# A nanobody against DinB: review of the interface

The target is the damage-inducible protein DinB from the Bacteroidota/Chlorobiota group, and the binder is a nanobody, numbered sequentially along its chain.

Target sequence: MKEHFLKLFEYNNWANNKILEIILKENDFPQIALKYFSHLLIAEKTWMVRIKSKEVPSNDFWPEISKNEFRELINKNINEYLELINNSNDKLFDEKIKYKTSKGIEFDSTLKDILTHISMHSMYHRGQVNTALRNSGLEPVNIDFITYTRI

Starting design: QVQLVESGGGLVQAGGSLRLSCAASESLDSIFAMGWFRQAPGPEREFVATIIPGNGKTYYRNSVKGRFTISRDNAKNTVYLQMNNMKPEDTAVYYCAAFVLDEETDDNLEAYWGQGTQVTVSS

Predicted starting complex, target first:
């Protein structure tokens, strides 16, 4: 289970960096695509706070993040997730974590379900980044997981 | 549900000016972002300008920066695009778009589009 999550989150980092490359290169990168990319990175950060059973400090899940700040956020997020996964085992992956939603409603979920959710959620929103790119006359980024596995 | 009604399109000579309006069926305070997109003859649509109604921040495609101005009138629930010093390459169908947070999920933006208004810039 550990090796699977390491691969998923290494892919997640690769995909986020592919989008960052276009953000830094493209003068006319659309603001809606930036908002989706900010949102997915903030969601990754927010879930790490929830995994640590801490209170989420902000209601702004759609912040404006500067192009220079994206690299720092991507790097901080992946470093924290790889550390968590490397220090985990099958027992810890099945452990339930209590957290609150943005609406203050309490839930618990297993660590493995949370990590799976983050991987899927980030890919879902990267799809929306690509839709926003296409709607703005830019080429979508090839970030298919299976493409990554062939590198 | 947000309905958007564009107006103000038409024919203008190069160097001329045109003002587009987009009236929203909802208060601008409930809208995360509004903007203008355009589609020239051909398949590709492009971003033109965006405004964040909550703080008034604006963003422009580089090719229109300094020539086009996006603005808002909260009392009329309307966003405007003032297009000055127009060029033949500005010829397109212009679409107003509104992006609204999905209150059920807090995780998505729902996009609403107007029907488009034709803008033609003659030489």
């Amino acid at each position: 289970m550990k090796e699977h999550f390491l691969k998923l989150f290494e892919y997640n980092n690769w995909a986020n960096n592919k989008i960052l490359e276009i953000i830094l290169k493209e003068n006319d990168f659309p603001q809606i695509a930036l908002k989706y990319f900010s949102h997915l990175l903030i969601a990754e950060k927010t879930w790490m706070v929830r995994i640590k059973s801490k209170e989420v400090p902000s209601n702004d899940f759609w912040p404006e993040i500067s192009k220079n700040e994206f690299r720092e956020l991507i790097n901080k997020n992946i470093n924290e997730y790889l550390e968590l996964i490397n220090n985990s085992n099958d027992k810890l992956f099945d452990e339930k974590i209590k957290y609150k939603t943005s609406k203050g409603i309490e839930f618990d979920s297993t660590l493995k379900d949370i990590l799976t959710h983050i991987s899927m959620h980030s890919m879902y929103h990267r799809g929306q980044v690509n839709t926003a790119l296409r709607n703005s006359g830019l080429e979508p980024v090839n970030i298919d997981f299976i493409t990554y596995t062939r590198i | 549900q947000v309905q958007l009604v564009e107006s103000g399109g038409g024919l203008v000579q190069a160097g001329g000016s045109l003002r587009l309006s987009c009236a929203a069926s909802e208060s601008l305070d409930s809208i995360f972002a509004m903007g203008w997109f355009r589609q020239a003859p051909g398949p590709e649509r492009e971003f033109v300008a965006t405004i964040i109604p909550g703080n008034g921040k604006t963003y422009y495609r580089n090719s229109v920066k300094g020539r086009f101005t996006i603005s808002r009138d909260n009392a009329k629930n309307t966003v405007y695009l003032q297009m000055n010093n127009m060029k033949p390459e500005d010829t397109a169908v212009y679409y107003c778009a509104a992006f609204v947070l999905d209150e059920e999920t807090d995780d998505n933006l729902e996009a609403y589009w107007g029907q488009g208004t034709q803008v033609t810039v003659s030489s």

All structures, and every rise or fall in binding, are computed predictions with no measurement behind them.

In the starting design, CDR3 lies against the target's helices and a neighbouring loop. Binder F99 rests on target I32, L101 on target W62, and L109 on target Y36 and W62. Binder D107 hydrogen bonds to target H39, H121 and H125, and N108 to target Y124 and Q128. From CDR1, F32 lies against target K35 and W62, while Y59 of CDR2 meets target Q31 and E64. The framework also takes part: R45 and F47 cover target N135 to G137, and R61 and N62 engage target D28.

## CDR3 and the surface around target I32, Y36 and W62

The first variant changes binder E to Y at position 110, and it comes out ahead of the starting design in the prediction. Neither side chain keeps a lasting contact with the target. Nearby, binder D107 gains a backbone hydrogen bond to target H39 and loses its side-chain bond to H125. The effect may be indirect, but the contacts leave it unexplained. This variant becomes the current lead.

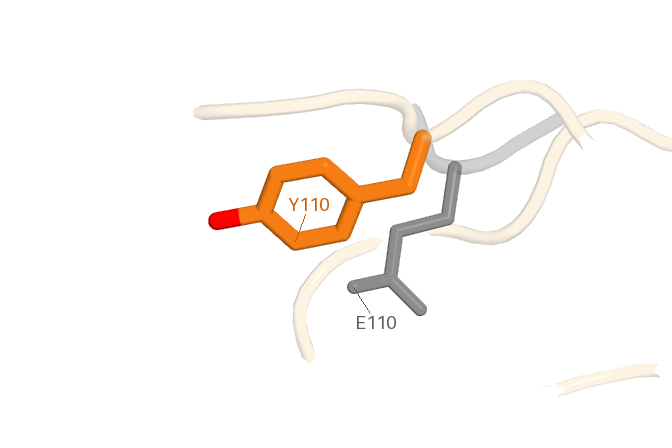
E to Y at binder position 110, with the old side chain gray and the new one orange; target residues, blue in other close-ups, are too distant to appear. In every panel, a dashed line is a polar contact in that particular model; the text goes by what most predictions agree on, which may be fewer bonds.

With F to W at binder position 99, computed binding goes up. Both rings sit on target I32, and the larger indole plausibly covers that aliphatic side chain more fully. The backbone of binder E103 also gains a hydrogen bond to target K103. W99 joins Y110 in the current lead.

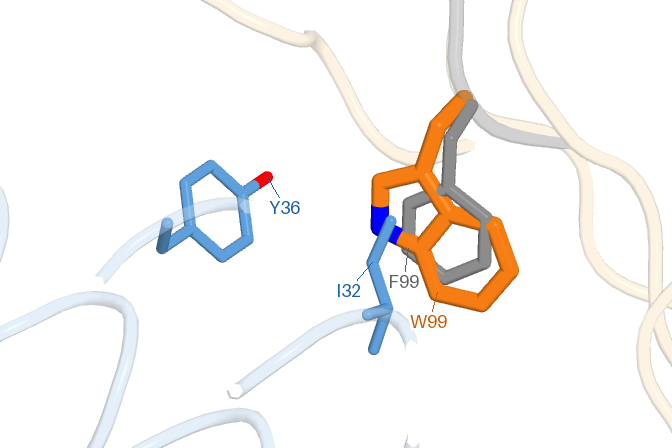
F to W at binder position 99, beside target I32 and Y36.

Changing L to R at binder position 109 has a strongly negative predicted effect. Leucine nestles against target Y36 and W62 while its backbone hydrogen bonds to Y36. The arginine variant cannot be placed reliably on the target, perhaps because a long, charged side chain fits this hydrophobic spot poorly.

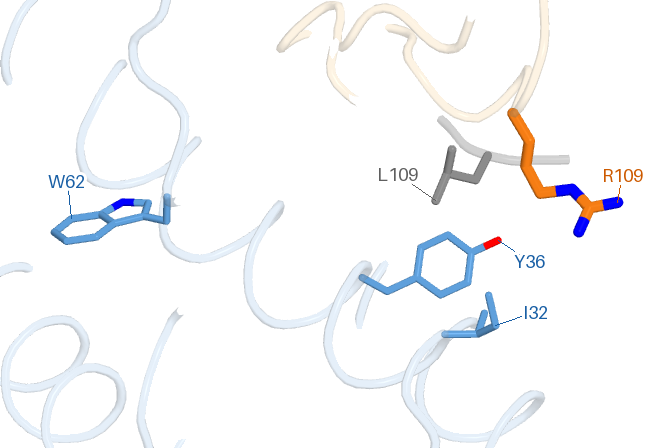
L to R at binder position 109, with target I32, Y36 and W62.

L to S at the same position comes out far behind in the prediction, again without a dependable binding geometry. Serine is small and polar, so excess bulk cannot explain both results. The likelier common cause is the loss of leucine's nonpolar surface against the aromatic rings. L109 stays.

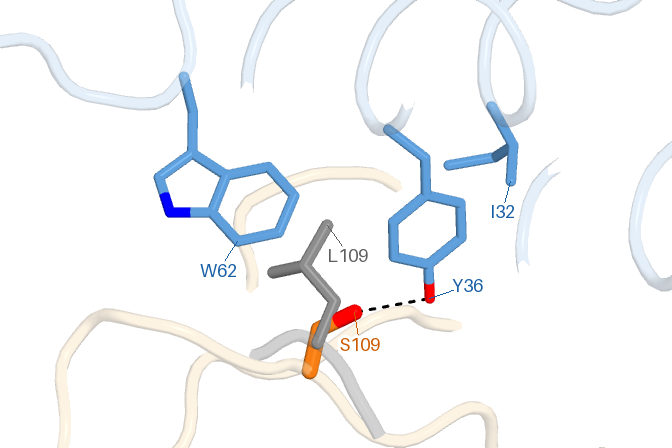
L to S at binder position 109, with target I32, Y36 and W62.

For W to E at binder position 99, computed binding goes down sharply. The model no longer settles on how the chains meet, so the new contacts are unknown. A carboxylate is presumably a poor replacement for the ring over target I32, which offers nothing to offset a buried charge.

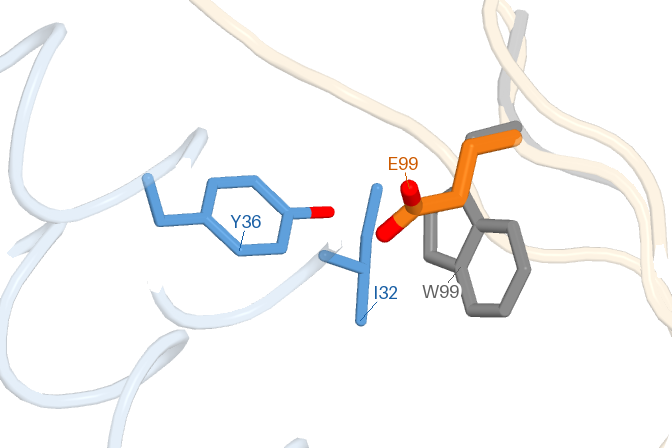
W to E at binder position 99, laid onto the earlier design's pose, with target I32 and Y36.

The next variant pairs L to W at binder position 101 with D to A at position 106, and it falls far behind in the prediction. In the current lead, L101 leans on target W62, while D106 makes a backbone hydrogen bond to that residue and a salt bridge with target K103. The variant's placement is uncertain. Tryptophan may crowd the site and alanine cannot form the salt bridge, but their effects cannot be separated. Neither is kept.

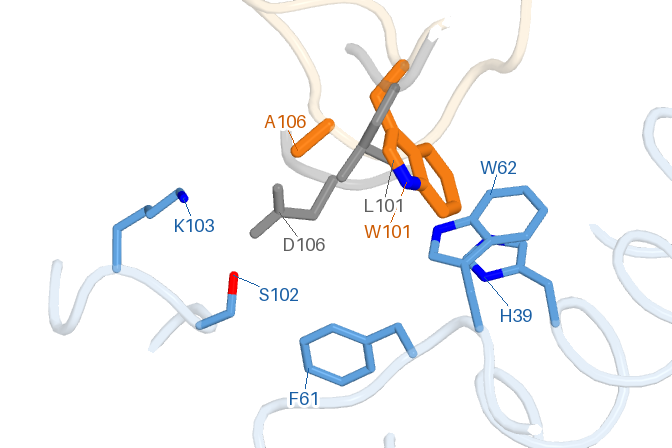
L to W at binder position 101 and D to A at 106, laid onto the earlier design's pose, with target residues including W62 and K103.

W to Y at binder position 99 leaves computed binding essentially unchanged. Tyrosine covers target I32 as tryptophan does. The position appears to suit aromatic rings, with those larger than phenylalanine preferred. The current lead keeps W99.

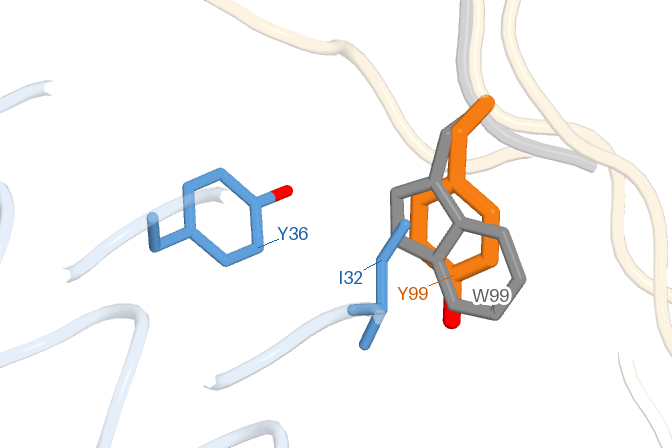
W to Y at binder position 99, beside target I32 and Y36.

Combining F to Y at binder position 32 with W to F at position 99 gives a large negative predicted effect. Before the change, F32 lies on target K35 and W62, and W99 on target I32; afterwards, no trustworthy arrangement emerges. The first variant also has F99, sits on the target, and differs from this one only at position 32. That points to the tyrosine, whose hydroxyl may lack room or a partner. Both mutations are dropped.

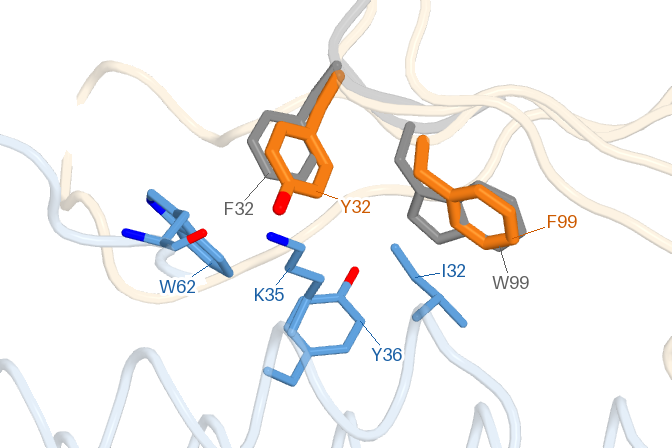
F to Y at binder position 32 and W to F at 99, laid onto the earlier design's pose, with target I32, K35, Y36 and W62.

## CDR1 and CDR2 near target Q31 to K35

A to L at binder position 33, together with P to A at position 53, has a positive predicted effect. A33 only grazes target I32, whereas leucine reaches lightly across target Q31, I32 and K35. Position 53 has no persistent target contact in either form. Leucine may fill a gap, and removing proline may relax CDR2, but neither can be credited alone. Both enter the current lead.

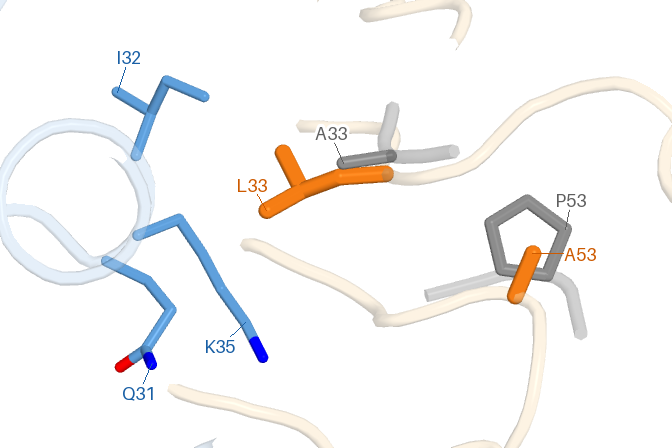
A to L at binder position 33 and P to A at 53, with target Q31, I32 and K35.

## CDR3 at target Y124 and Q128

With N to I at binder position 108, computed binding goes down. Asparagine's amide hydrogen bonds to target Y124 and Q128. Isoleucine cannot do so and merely brushes target W62 and Y124. Binder D107 regains its side-chain bond to target H125, but L109 loses its backbone bond to target Y36.

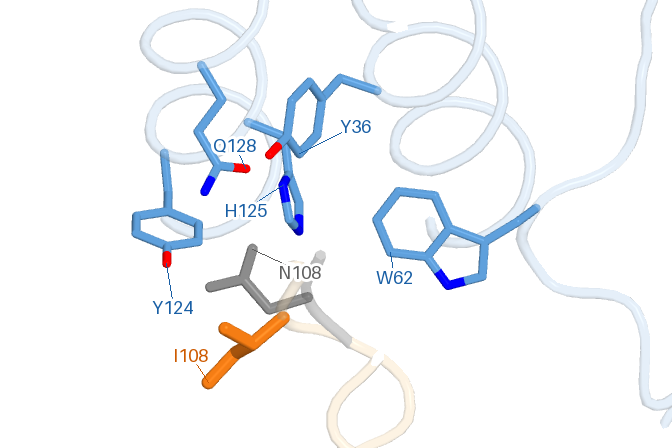
N to I at binder position 108, with target Y36, W62, Y124, H125 and Q128.

N to S at the same position also comes out behind in the prediction. Serine makes only faint contact with target W62, and binder L109 again loses its bond to target Y36, although framework F47 picks up target P30. Polarity alone seems insufficient: the amide probably provides the reach for its partners and steadies the adjacent backbone. N108 is retained.

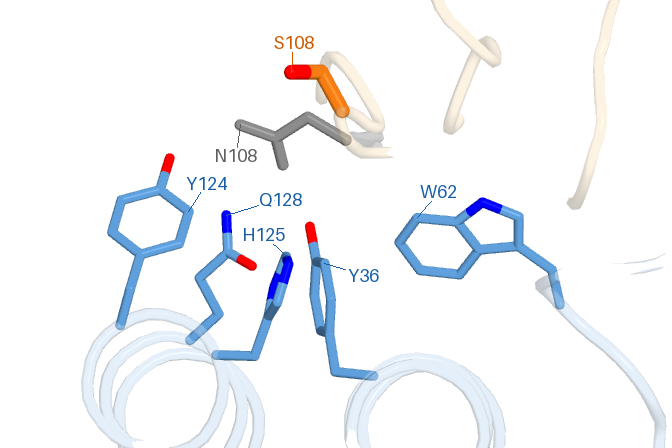
N to S at binder position 108, with target Y36, W62, Y124, H125 and Q128.

## CDR2 at target Q31 and E64

The predicted effect of K to Y at binder position 57 is negative. Lysine forms a salt bridge with target E64, while tyrosine settles on target Q31. Binder T50 and I52 also gain contacts with Q31, and binder Y59 shifts its hydrogen bond from E64 to the backbone of target N27. These gains apparently do not repay the lost hold on E64, so K57 stays.

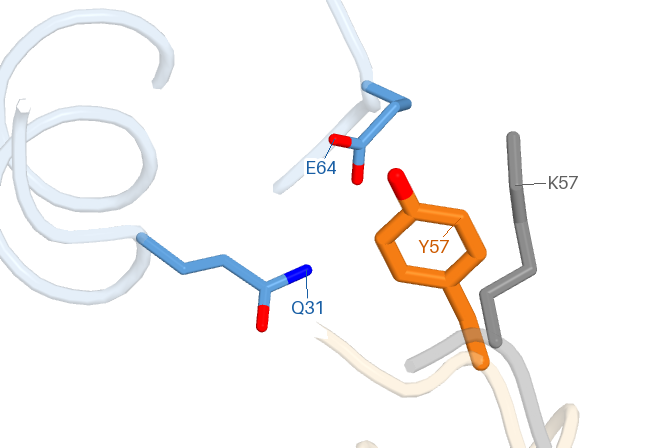
K to Y at binder position 57, with target Q31 and E64.

## CDR3 at the target's histidines and its S102–K103 loop

D to S at binder position 107 lowers computed binding. Aspartate hydrogen bonds to target H39 and H121, lies against H121, and bonds through its backbone to H125. Serine only skims target H39, W62 and H125. The histidine cluster likely favors a carboxylate's reach and ability to accept several hydrogen bonds. D107 remains.

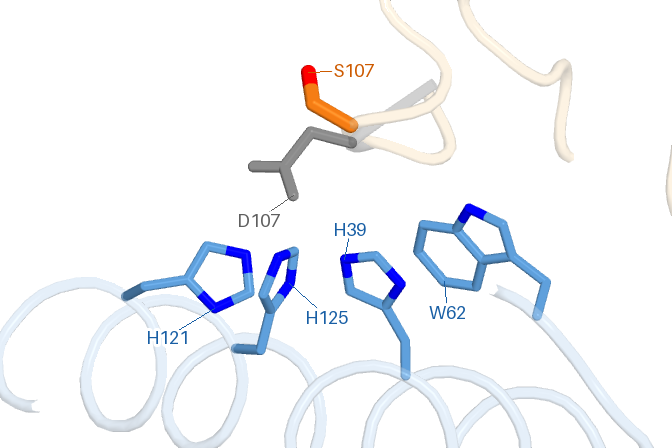
D to S at binder position 107, with target H39, W62, H121 and H125.

A variant with I to N at binder position 52 and D to E at position 106 trails the current lead in the prediction. Position 52 loses its light touch on target Q31 but keeps that on K35, and binder L33 sits more closely on target I32. Glutamate preserves the backbone bond to target W62 but loses the salt bridge with target K103. Its extra length may misplace the charge, though either mutation could be responsible. Neither is carried forward.

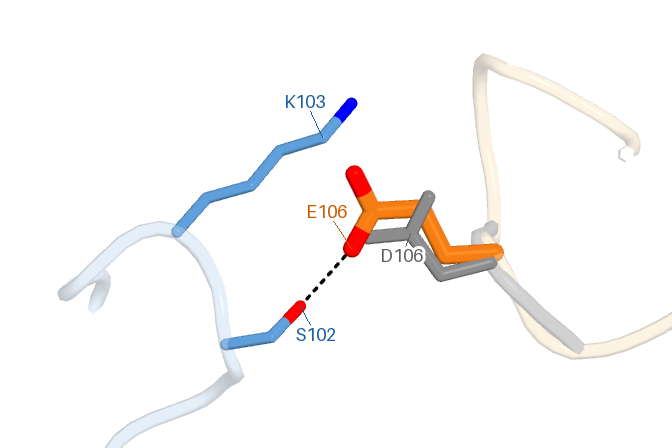
D to E at binder position 106, with target S102 and K103.

For T to V at binder position 105, the predicted effect is negative. Threonine just reaches target S102, while the similarly shaped valine holds no stable target contact. The hydroxyl may support the loop's shape or hydration, but so slight a contact explains little. T105 stays.

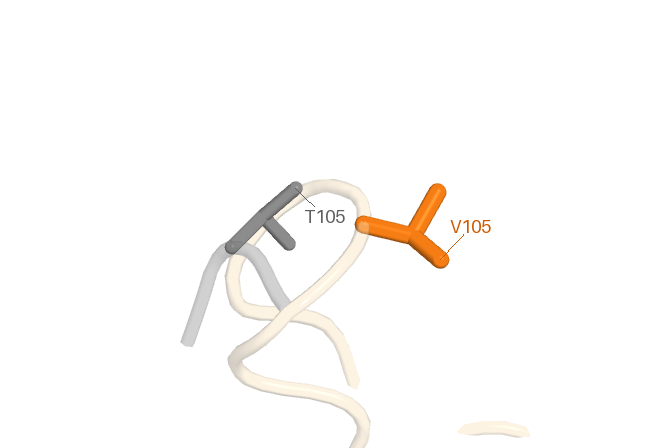
T to V at binder position 105, with the old binder laid onto the new pose and no target residue near enough to draw.

## The interface as a whole

The best design carries L33, A53, W99 and Y110. It comes out far ahead of the start in the prediction, with a confidently modelled interface.

Final design: QVQLVESGGGLVQAGGSLRLSCAASESLDSIFLMGWFRQAPGPEREFVATIIAGNGKTYYRNSVKGRFTISRDNAKNTVYLQMNNMKPEDTAVYYCAAWVLDEETDDNLYAYWGQGTQVTVSS

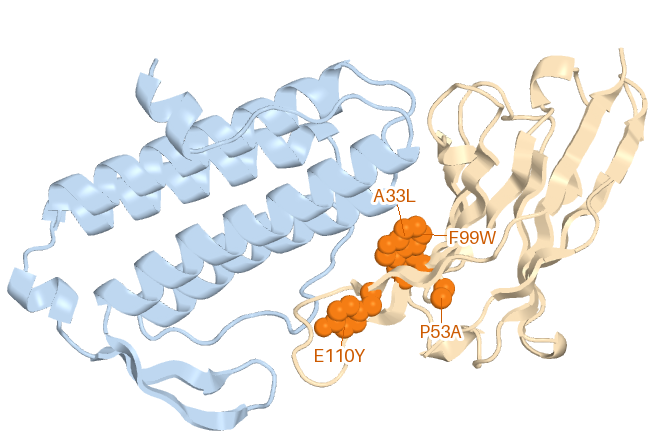
The final complex, with the target pale blue, the binder pale orange and side chains that differ from the start as orange spheres.

The predictions favor a hydrophobic centre over target I32, Y36 and W62: tryptophan or tyrosine at binder position 99, leucine at 109 and phenylalanine at 32. Around it they favor closely matched polar groups, namely D107 for the target's histidines, N108 for target Y124 and Q128, and K57 for target E64. Binder L101, D106 and I52 look worth keeping, though they are changed only in double mutations. Y110, T105 and the L33–A53 pair are also favored despite little direct contact.

The predictions argue against glutamate at binder position 99, charged or small polar residues at 109, an added hydroxyl at 32, and side chains at 57, 107 or 108 that cannot keep their polar partners.